# Reading a minibinder's interface with a rubrerythrin domain

The target was a rubrerythrin diiron-binding domain-containing protein from Atribacterota: MAMQFSADEVLEMAVELERRGIAFYENLSKKTSDQKSREIFIFLSEEEKKHLEYFQNTKDDLNTQIDFVPDTMDETVNYLGSLIENGVLGKVLQGIDLTQGDNSVEKALEVGMQVEKESVRFYESMEVMIPENKKEWLKKVVQEEKKHYAILLGIKKELGR

The starting design was a 63-residue minibinder: DEVEEAARQLKDLTDAFVALIPRARSGEEARRIFRAFLRLLDPTKDALIEAFERAEEEEEEEQ

Here is the predicted structure of the unmutated complex.
Amino acid sequence: MAMQFSADEVLEMAVELERRGIAFYENLSKKTSDQKSREIFIFLSEEEKKHLEYFQNTKDDLNTQIDFVPDTMDETVNYLGSLIENGVLGKVLQGIDLTQGDNSVEKALEVGMQVEKESVRFYESMEVMIPENKKEWLKKVVQEEKKHYAILLGIKKELGR
Amino acid sequence: DEVEEAARQLKDLTDAFVALIPRARSGEEARRIFRAFLRLLDPTKDALIEAFERAEEEEEEEQ
Repeated sequence: MAMQFSADEVLEMAVELERRGIAFYENLSKKTSDQKSREIFIFLSEEEKKHLEYFQNTKDDLNTQIDFVPDTMDETVNYLGSLIENGVLGKVLQGIDLTQGDNSVEKALEVGMQVEKESVRFYESMEVMIPENKKEWLKKVVQEEKKHYAILLGIKKELGR
Repeated sequence: DEVEEAARQLKDLTDAFVALIPRARSGEEARRIFRAFLRLLDPTKDALIEAFERAEEEEEEEQ
């Protein structure tokens, strides 16, 4: 059975994710000593700020503000956490050492690419849950996140020359 | 590598969300799933930032 979200609820979810994306990239940029890595994170933070402005302007018609600040633990959080712990814990116990002291710019690109990839997956899962006549703005967000991934991938390929 | 492990945690969290959200029976249940996702997302992203910072510090010390 297809579940119904209101477009306003999905829009508020998108606003919360964009705020966290901005904070994430800003924090990385402040903690990054390498100039090129810092520039990458600043670029991504600025792109997320443009999305937030777009969503905030679209949200002006909302009658209520839904606060998605994490609240008290409940059964759903515990279940979701157990699924994650089982996967992650198994990998940690295997003692995987996947790194060598490599280029911090390349690691910054990998961090950014992973985050953008997961954002695309998140927004695509939400797209199928809102009414057809309200999907256009979400489709635009998905395309922007895919563009960010492609930009980062292109930069990575230039470094690999 | 701490960065790759933290990135895998982010992927696993997203996998769980994507698997659960279509099964929500109501908007209230869907909102509960999203709140759970956010509650786990914040520490996952914090771990990724900390892992990146440590990897960068180790690289500088070896210079």

The site on the target was mostly helical. It included nonpolar residues such as Phe5, Phe24, Leu28, Val111 and Phe122, charged ones such as Arg20, Lys31, Glu118 and Arg121, and a polar loop from Thr32 to Asp34.

All structures and binding effects described here were computed, not measured. Each mutant was built from the best design so far, called the reference, and compared with it. Replacements were always in the binder, which had two helices.

## 1. Val3Met, Arg31Met and Leu38Tyr

Val3 lay in helix 1, and Arg31 and Leu38 in helix 2. Their partners were unknown because the starting design could not be placed reliably on the target. With Val3Met, Arg31Met and Leu38Tyr, the modelled complex seemed more loosely bound. The mutant's placement was also uncertain, so no contacts could explain the loss.

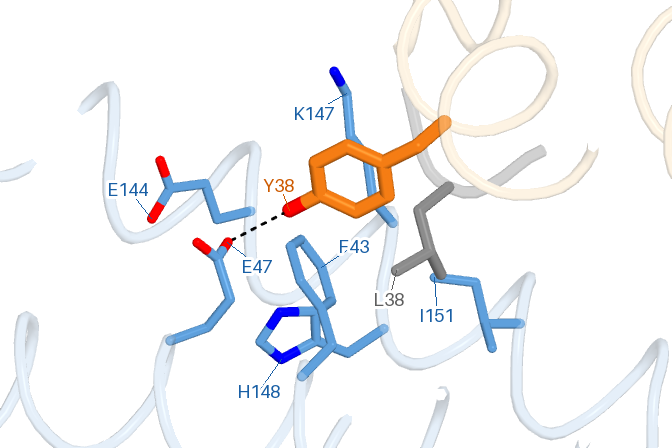
Leu38Tyr is shown with the old side chain in gray, the new in orange and target residues, including Phe43, Glu47 and His148, in blue, with the old binder laid onto the new pose. Dashes in these pictures mark polar contacts in a single prediction; some don't hold up in repeat predictions, and the text doesn't count them.

## 2. Lys45Phe

Lys45, in helix 2, likewise had no assignable partners. The binder was modified through Lys45Phe, and its predicted affinity rose. It now took up a credible position, with Phe45 against target Arg20 and Phe24. An aromatic ring can lie against both another ring and the flat end of an arginine, which probably supplied an anchor that flexible lysine could not. This mutant became the reference.

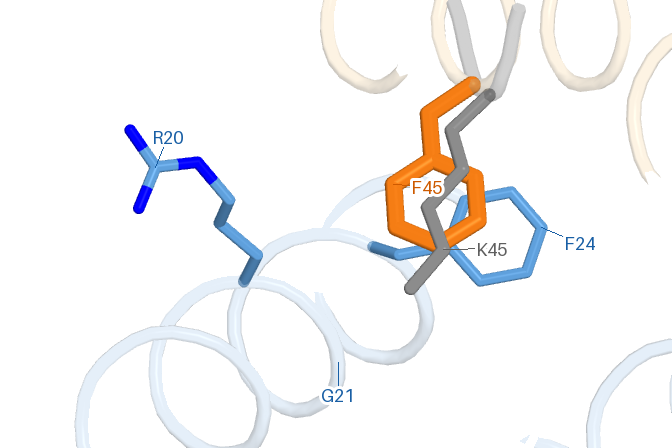
Lys45Phe is shown with target Arg20, Gly21 and Phe24.

## 3. Glu53Leu

Glu53, two turns farther along helix 2, only grazed target Lys31. Due to Glu53Leu, the predicted interaction was reinforced. Leu53 rested against Lys31, plausibly using the hydrocarbon stem that makes lysine a useful nonpolar partner. Elsewhere, binder Asp42 met target Arg20, binder Phe52 left target Thr32, and binder Glu56 moved a hydrogen bond from target Ser33 to Thr32. The replacement was carried forward.

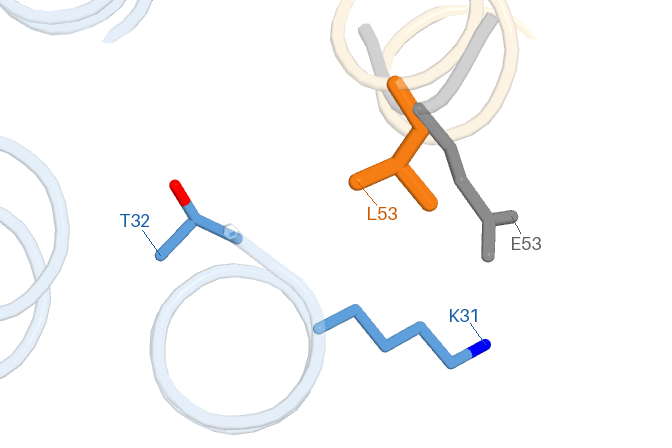
Glu53Leu is shown with target Lys31 and Thr32.

## 4. Leu48Ser

Leu48, in helix 2, sat against target Phe24 and Val111. When binding was computed for Leu48Ser, the result was a large loss relative to the reference. The binder no longer had a dependable placement. Small, polar serine presumably could not cover the hydrophobic surface that leucine had buried.

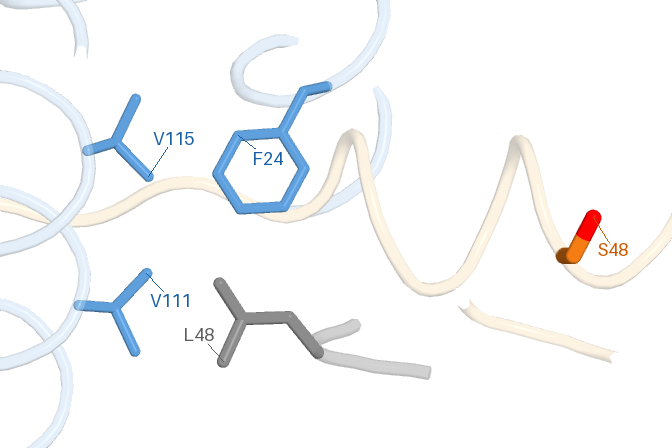
Leu48Ser is shown with target Phe24, Val111 and Val115, the mutant laid onto the earlier design's pose.

## 5. Ala7Ile, Asp12Glu and Phe52Ile

In helix 1, Ala7 touched target Gln114, and Asp12 hydrogen-bonded to the backbone of target Val88. In helix 2, Phe52 nestled among target Leu28, Phe41, Lys107 and Ala108. Against the reference, the mutant with Ala7Ile, Asp12Glu and Phe52Ile lost on predicted affinity.

Ile7 added target Val111, but Glu12 gave up the backbone bond, and Ile52 reached only target Leu28 and Val111. Poorer filling around position 52 was a possible cause, though this mutant could not separate the three replacements.

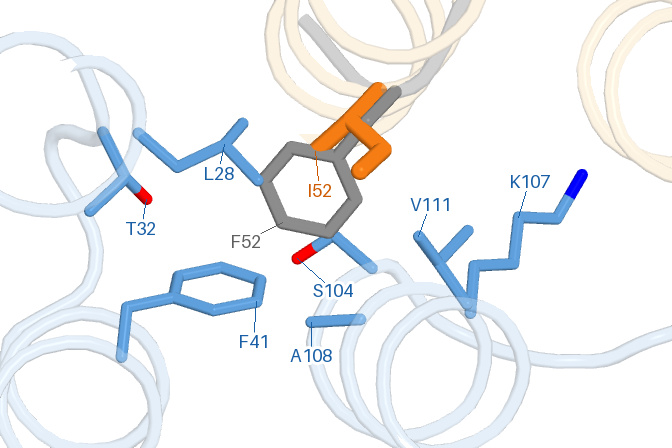
Phe52Ile is shown with target residues including Leu28, Phe41, Ala108 and Val111.

## 6. Phe52His

Phe52 occupied the largely nonpolar pocket formed by target Leu28, Phe41, Lys107 and Ala108. With Phe52His, the modelled complex seemed far more loosely bound. His52 kept those partners except Lys107 and hydrogen-bonded to target Thr32, while binder Glu56 lost its bonds to target Thr32 and Ser104. The new bond probably could not repay both burying a polar ring and disturbing Glu56.

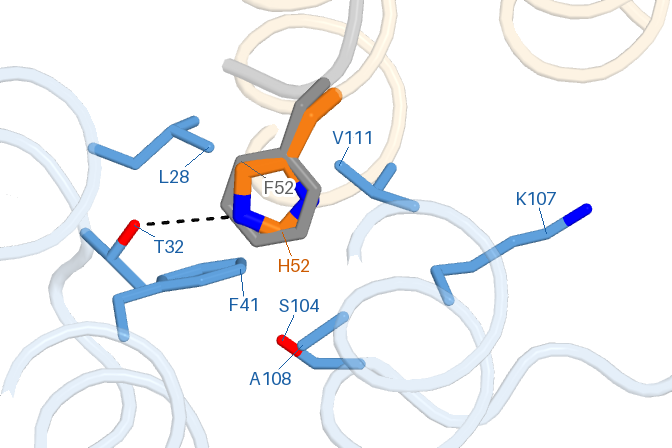
Phe52His is shown with target residues including Leu28, Thr32, Phe41 and Ala108.

## 7. Leu48Ile

Leu48 covered target Phe24 and Val111. The binder was modified through Leu48Ile, and its predicted affinity held steady. Ile48 kept the same partners, suggesting, alongside the serine result, that nonpolar bulk mattered more here than exact branching. The reference retained leucine.

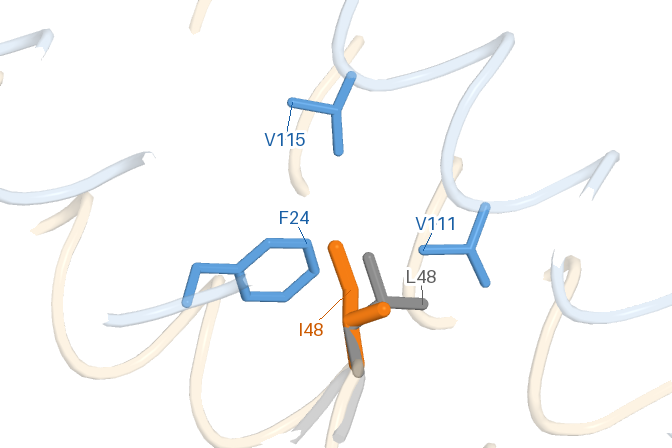
Leu48Ile is shown with target Phe24, Val111 and Val115.

## 8. Glu2Pro

Glu2, at the start of helix 1, had no lasting contact with the target. After Glu2Pro, the predicted interaction was undisturbed. Pro2 found no stable partner either. Proline lacks a backbone amide hydrogen, but a helix's first turn does not need one, which may explain the tolerance. The reference was unchanged.

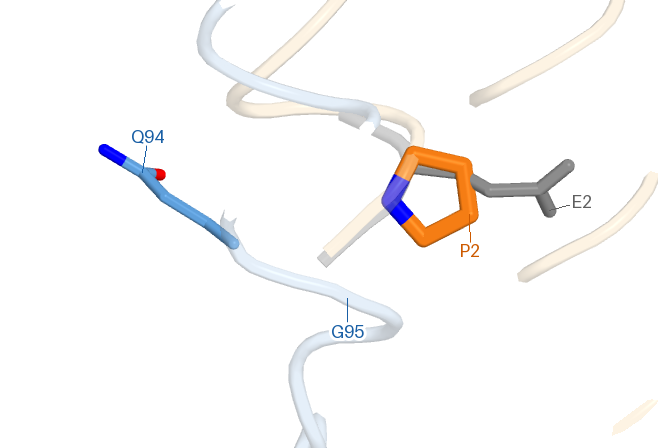
Glu2Pro is shown with target Gln94 and Gly95.

## 9. Phe52Ile

Phe52, which contacted target Leu28, Phe41, Lys107 and Ala108, now became isoleucine with no accompanying change. Binding was computed for Phe52Ile, and the result was a loss relative to the reference. As in mutant 5, Ile52 touched only target Leu28 and Val111, and target Ser104 switched its hydrogen bond from binder Glu56 to Glu59. This replacement alone was thus enough to do harm, probably because isoleucine lacked the ring's reach.

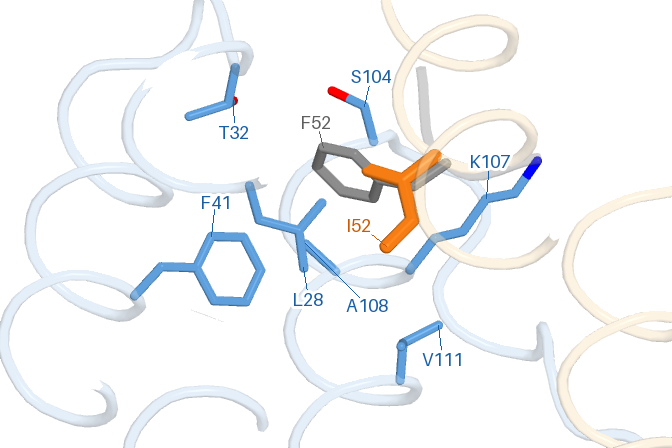
Phe52Ile is shown with target residues including Leu28, Phe41, Ser104 and Val111.

## 10. Ala16Gly, Phe17Glu and Phe52Lys

In helix 1, Ala16 brushed target Leu80 and Leu83, and Phe17 lay against target Phe122 and Met126. Phe52 filled its usual pocket. Against the reference, the mutant with Ala16Gly, Phe17Glu and Phe52Lys lost heavily on predicted affinity. It could not be positioned with confidence. Charges had replaced two rings facing nonpolar surfaces, and glycine tends to destabilize helices, so any of the three could have contributed.

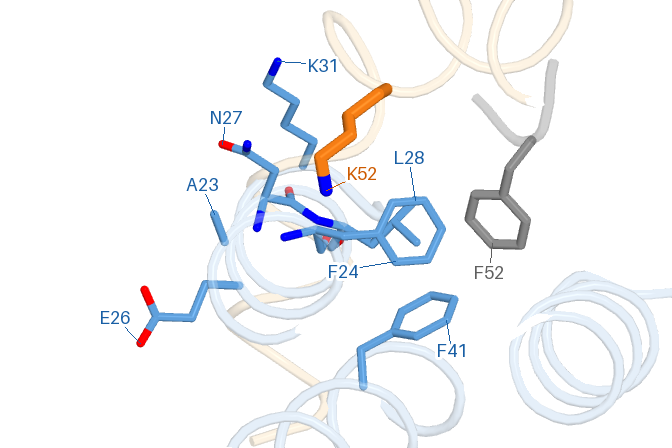
Phe52Lys is shown with target residues including Phe24, Leu28 and Phe41, the mutant laid onto the earlier design's pose.

## 11. Ala7Leu

Ala7, in helix 1, reached only target Gln114. With Ala7Leu, the modelled complex seemed more tightly bound. Leu7 kept that contact and extended to target Val111, probably burying more nonpolar surface. Isoleucine had reached the same partners in mutant 5, where Phe52Ile may have masked any benefit. Leu7 joined the reference.

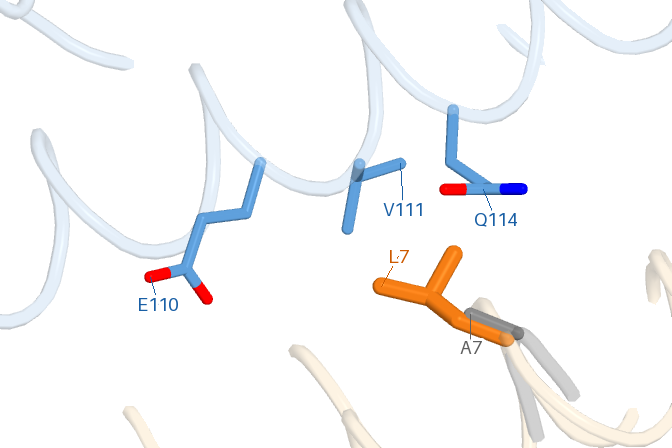
Ala7Leu is shown with target Glu110, Val111 and Gln114.

## 12. Leu7Lys, Asp15Glu and Glu56Asn

Leu7 touched target Val111 and Gln114, and Asp15, also in helix 1, formed a salt bridge with target Arg121. Glu56, in helix 2, hydrogen-bonded to target Thr32 and Ser104 and to the backbone of Ser33 and Asp34. Due to Leu7Lys, Asp15Glu and Glu56Asn, the predicted interaction was severely undermined.

Lys7 traded target Val111 for a salt bridge with target Glu110, and Glu15 preserved the bridge to Arg121. Shorter, neutral Asn56 merely skimmed target Ser104, and binder Asp1 lost its bridge to target Lys107. The vanished loop bonds and reduced nonpolar packing were both plausible causes.

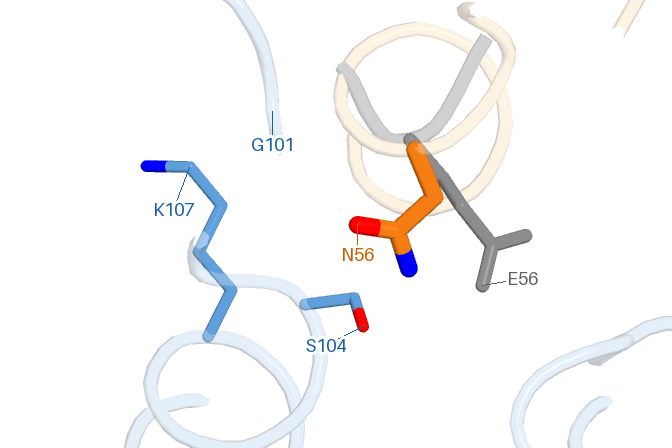
Glu56Asn is shown with target Gly101, Ser104 and Lys107, the old binder laid onto the new pose.

## 13. Leu7Trp, Arg25Leu and Ser26Asp

Leu7 rested on target Val111 and Gln114. In the binder's connecting loop, Arg25 had no persistent partner, and Ser26 lightly touched target Met3 and Phe5. The binder was modified through Leu7Trp, Arg25Leu and Ser26Asp, and its predicted affinity fell sharply.

Trp7 added target Leu98 and Val115, but binder Leu10 lost Val115, and binder Lys11 left target Glu118 and approached the like-charged target Arg121. Neither new loop residue engaged the target steadily. Bulky tryptophan may have displaced helix 1, although the loop replacements could also have been responsible.

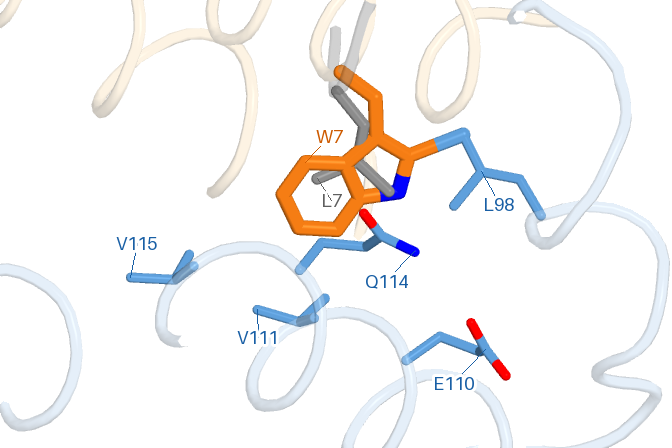
Leu7Trp is shown with target residues including Leu98, Val111, Gln114 and Val115, the old binder laid onto the new pose.

## 14. Thr14Val

Thr14, in helix 1, lay against target Glu118 and Arg121 and hydrogen-bonded to Glu118. When binding was computed for Thr14Val, the result was parity with the reference. Similarly shaped valine kept the packing without the bond, suggesting that the hydroxyl offered little net benefit. Threonine stayed.

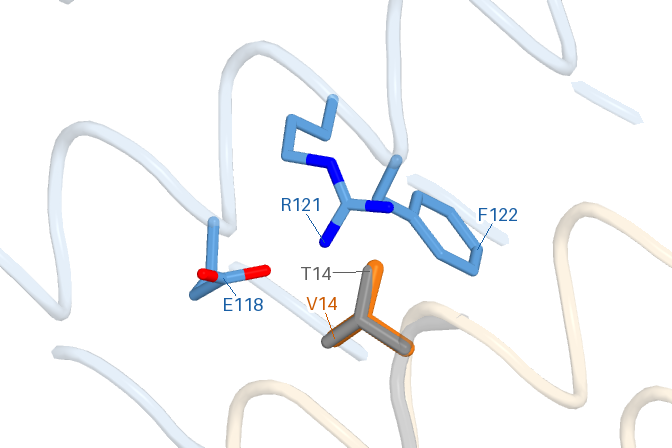
Thr14Val is shown with target Glu118, Arg121 and Phe122, the old binder laid onto the new pose.

## 15. Asp15Leu, Ser26Ala and Glu56Asn

Asp15 paired with target Arg121, Ser26 grazed target Met3 and Phe5, and Glu56 held the target's polar loop and Ser104. Against the reference, the mutant with Asp15Leu, Ser26Ala and Glu56Asn lost by a wide margin on predicted affinity.

Leu15 touched target Arg121 without a salt bridge, Ala26 brushed target Met3, and Asn56 scarcely reached target Thr32 and Ser104. Glu56Asn had now accompanied two large losses, making it a likely contributor, but it was never tested alone.

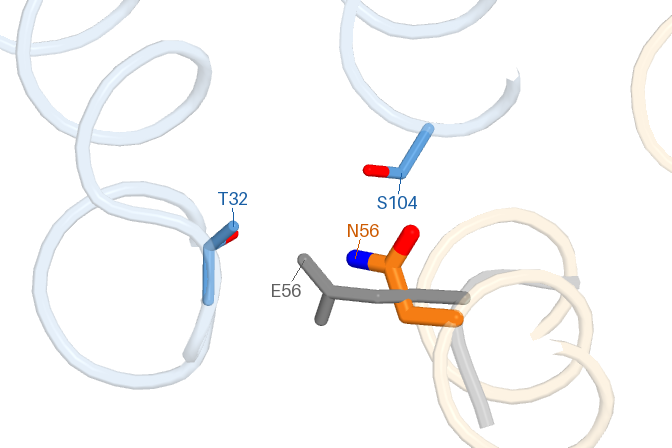
Glu56Asn is shown with target Thr32 and Ser104, the old binder laid onto the new pose.

## 16. Leu41Ile

Binder Leu41, in helix 2, made glancing contact with target Leu17 and Arg20. With Leu41Ile, the modelled complex seemed more loosely bound. Ile41 kept only a faint touch on Arg20. So small a contact change did not readily explain the loss, though isoleucine's weaker preference for helices might have mattered.

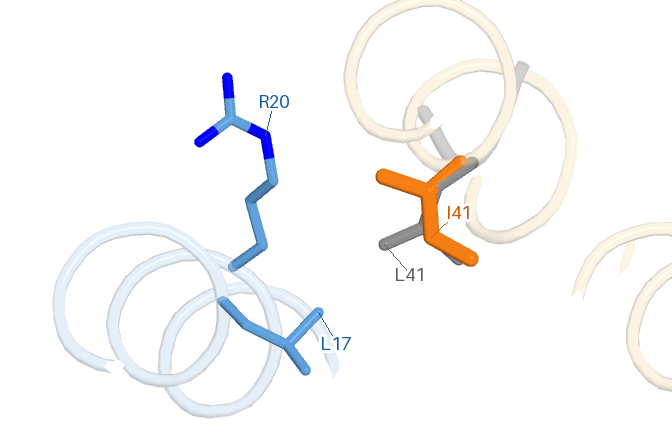
Leu41Ile is shown with target Leu17 and Arg20.

## 17. Lys11Glu, Leu40Glu and Glu59Asn

Lys11, in helix 1, leaned on target Glu118. In helix 2, Leu40 had no consistent target partner, and Glu59 touched target Asn103. Due to Lys11Glu, Leu40Glu and Glu59Asn, the predicted interaction was reinforced.

Glu11 stayed against Glu118 despite their like charges, Glu40 remained unengaged, and Asn59 kept Asn103. Binder Ala24 gained contact with target Phe5. These contacts offered no clear explanation, and no single replacement could be credited. All three were kept.

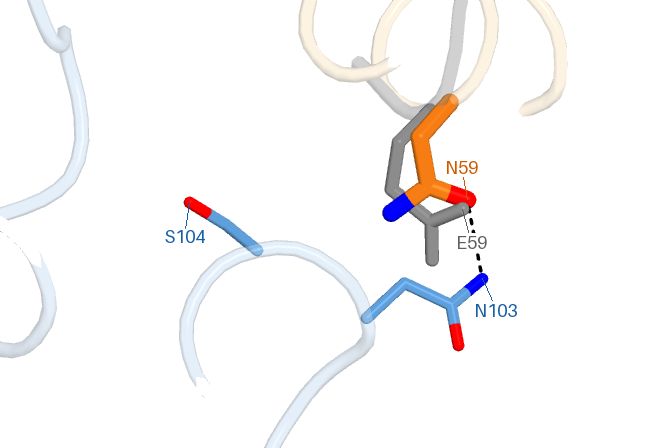
Glu59Asn is shown with target Asn103 and Ser104.

## The final design and what the target favored

The best design carried Ala7Leu, Lys11Glu, Leu40Glu, Lys45Phe, Glu53Leu and Glu59Asn: DEVEEALRQLEDLTDAFVALIPRARSGEEARRIFRAFLRELDPTFDALIEAFLRAEEENEEEQ

It was predicted to bind far better than the starting design, and its interface was modelled with confidence.

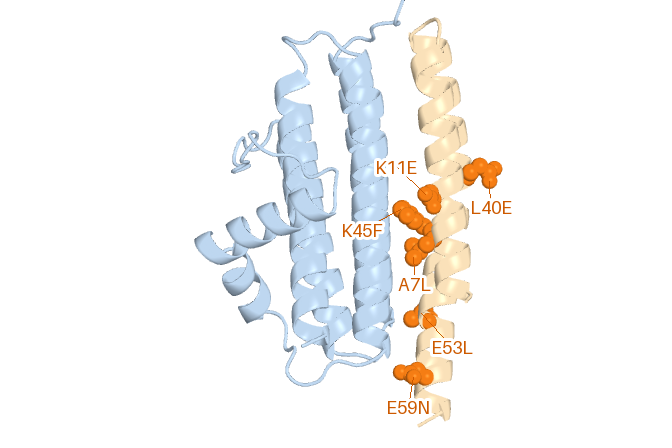
The final complex is shown with the target in pale blue, the binder in pale orange and side chains that differ from the start as orange spheres.

The predictions favored a nonpolar stripe along binder helix 2. It comprised an aromatic ring at position 45 against target Arg20 and Phe24, leucine or isoleucine at 48, phenylalanine at 52 in the pocket by target Leu28 and Phe41, and leucine at 53 against target Lys31. Beyond the stripe, glutamate at 56 appeared suited to bonding with the target's polar loop, although that evidence came from combined replacements.

On helix 1, the predictions favored a medium-sized nonpolar side chain at position 7 to reach target Val111, while position 14 accepted threonine or valine. The final model also placed binder Phe17, Phe34 and Phe37 around target Phe122, and salt-bridged binder Asp1, Asp15, Arg31 and Asp42 to target Lys107, Arg121, Glu9 and Arg20, respectively. None of these rings or bridges was tested in isolation.

The predictions argued against a small polar residue at 48, a polar ring or smaller side chain at 52, and isoleucine at 41. More tentatively, they disfavored lysine or tryptophan at 7, a negative charge at 17 and asparagine at 56. Overall, they favored covering the target's nonpolar surface with well-fitted side chains while preserving the hydrogen bonds at its edge.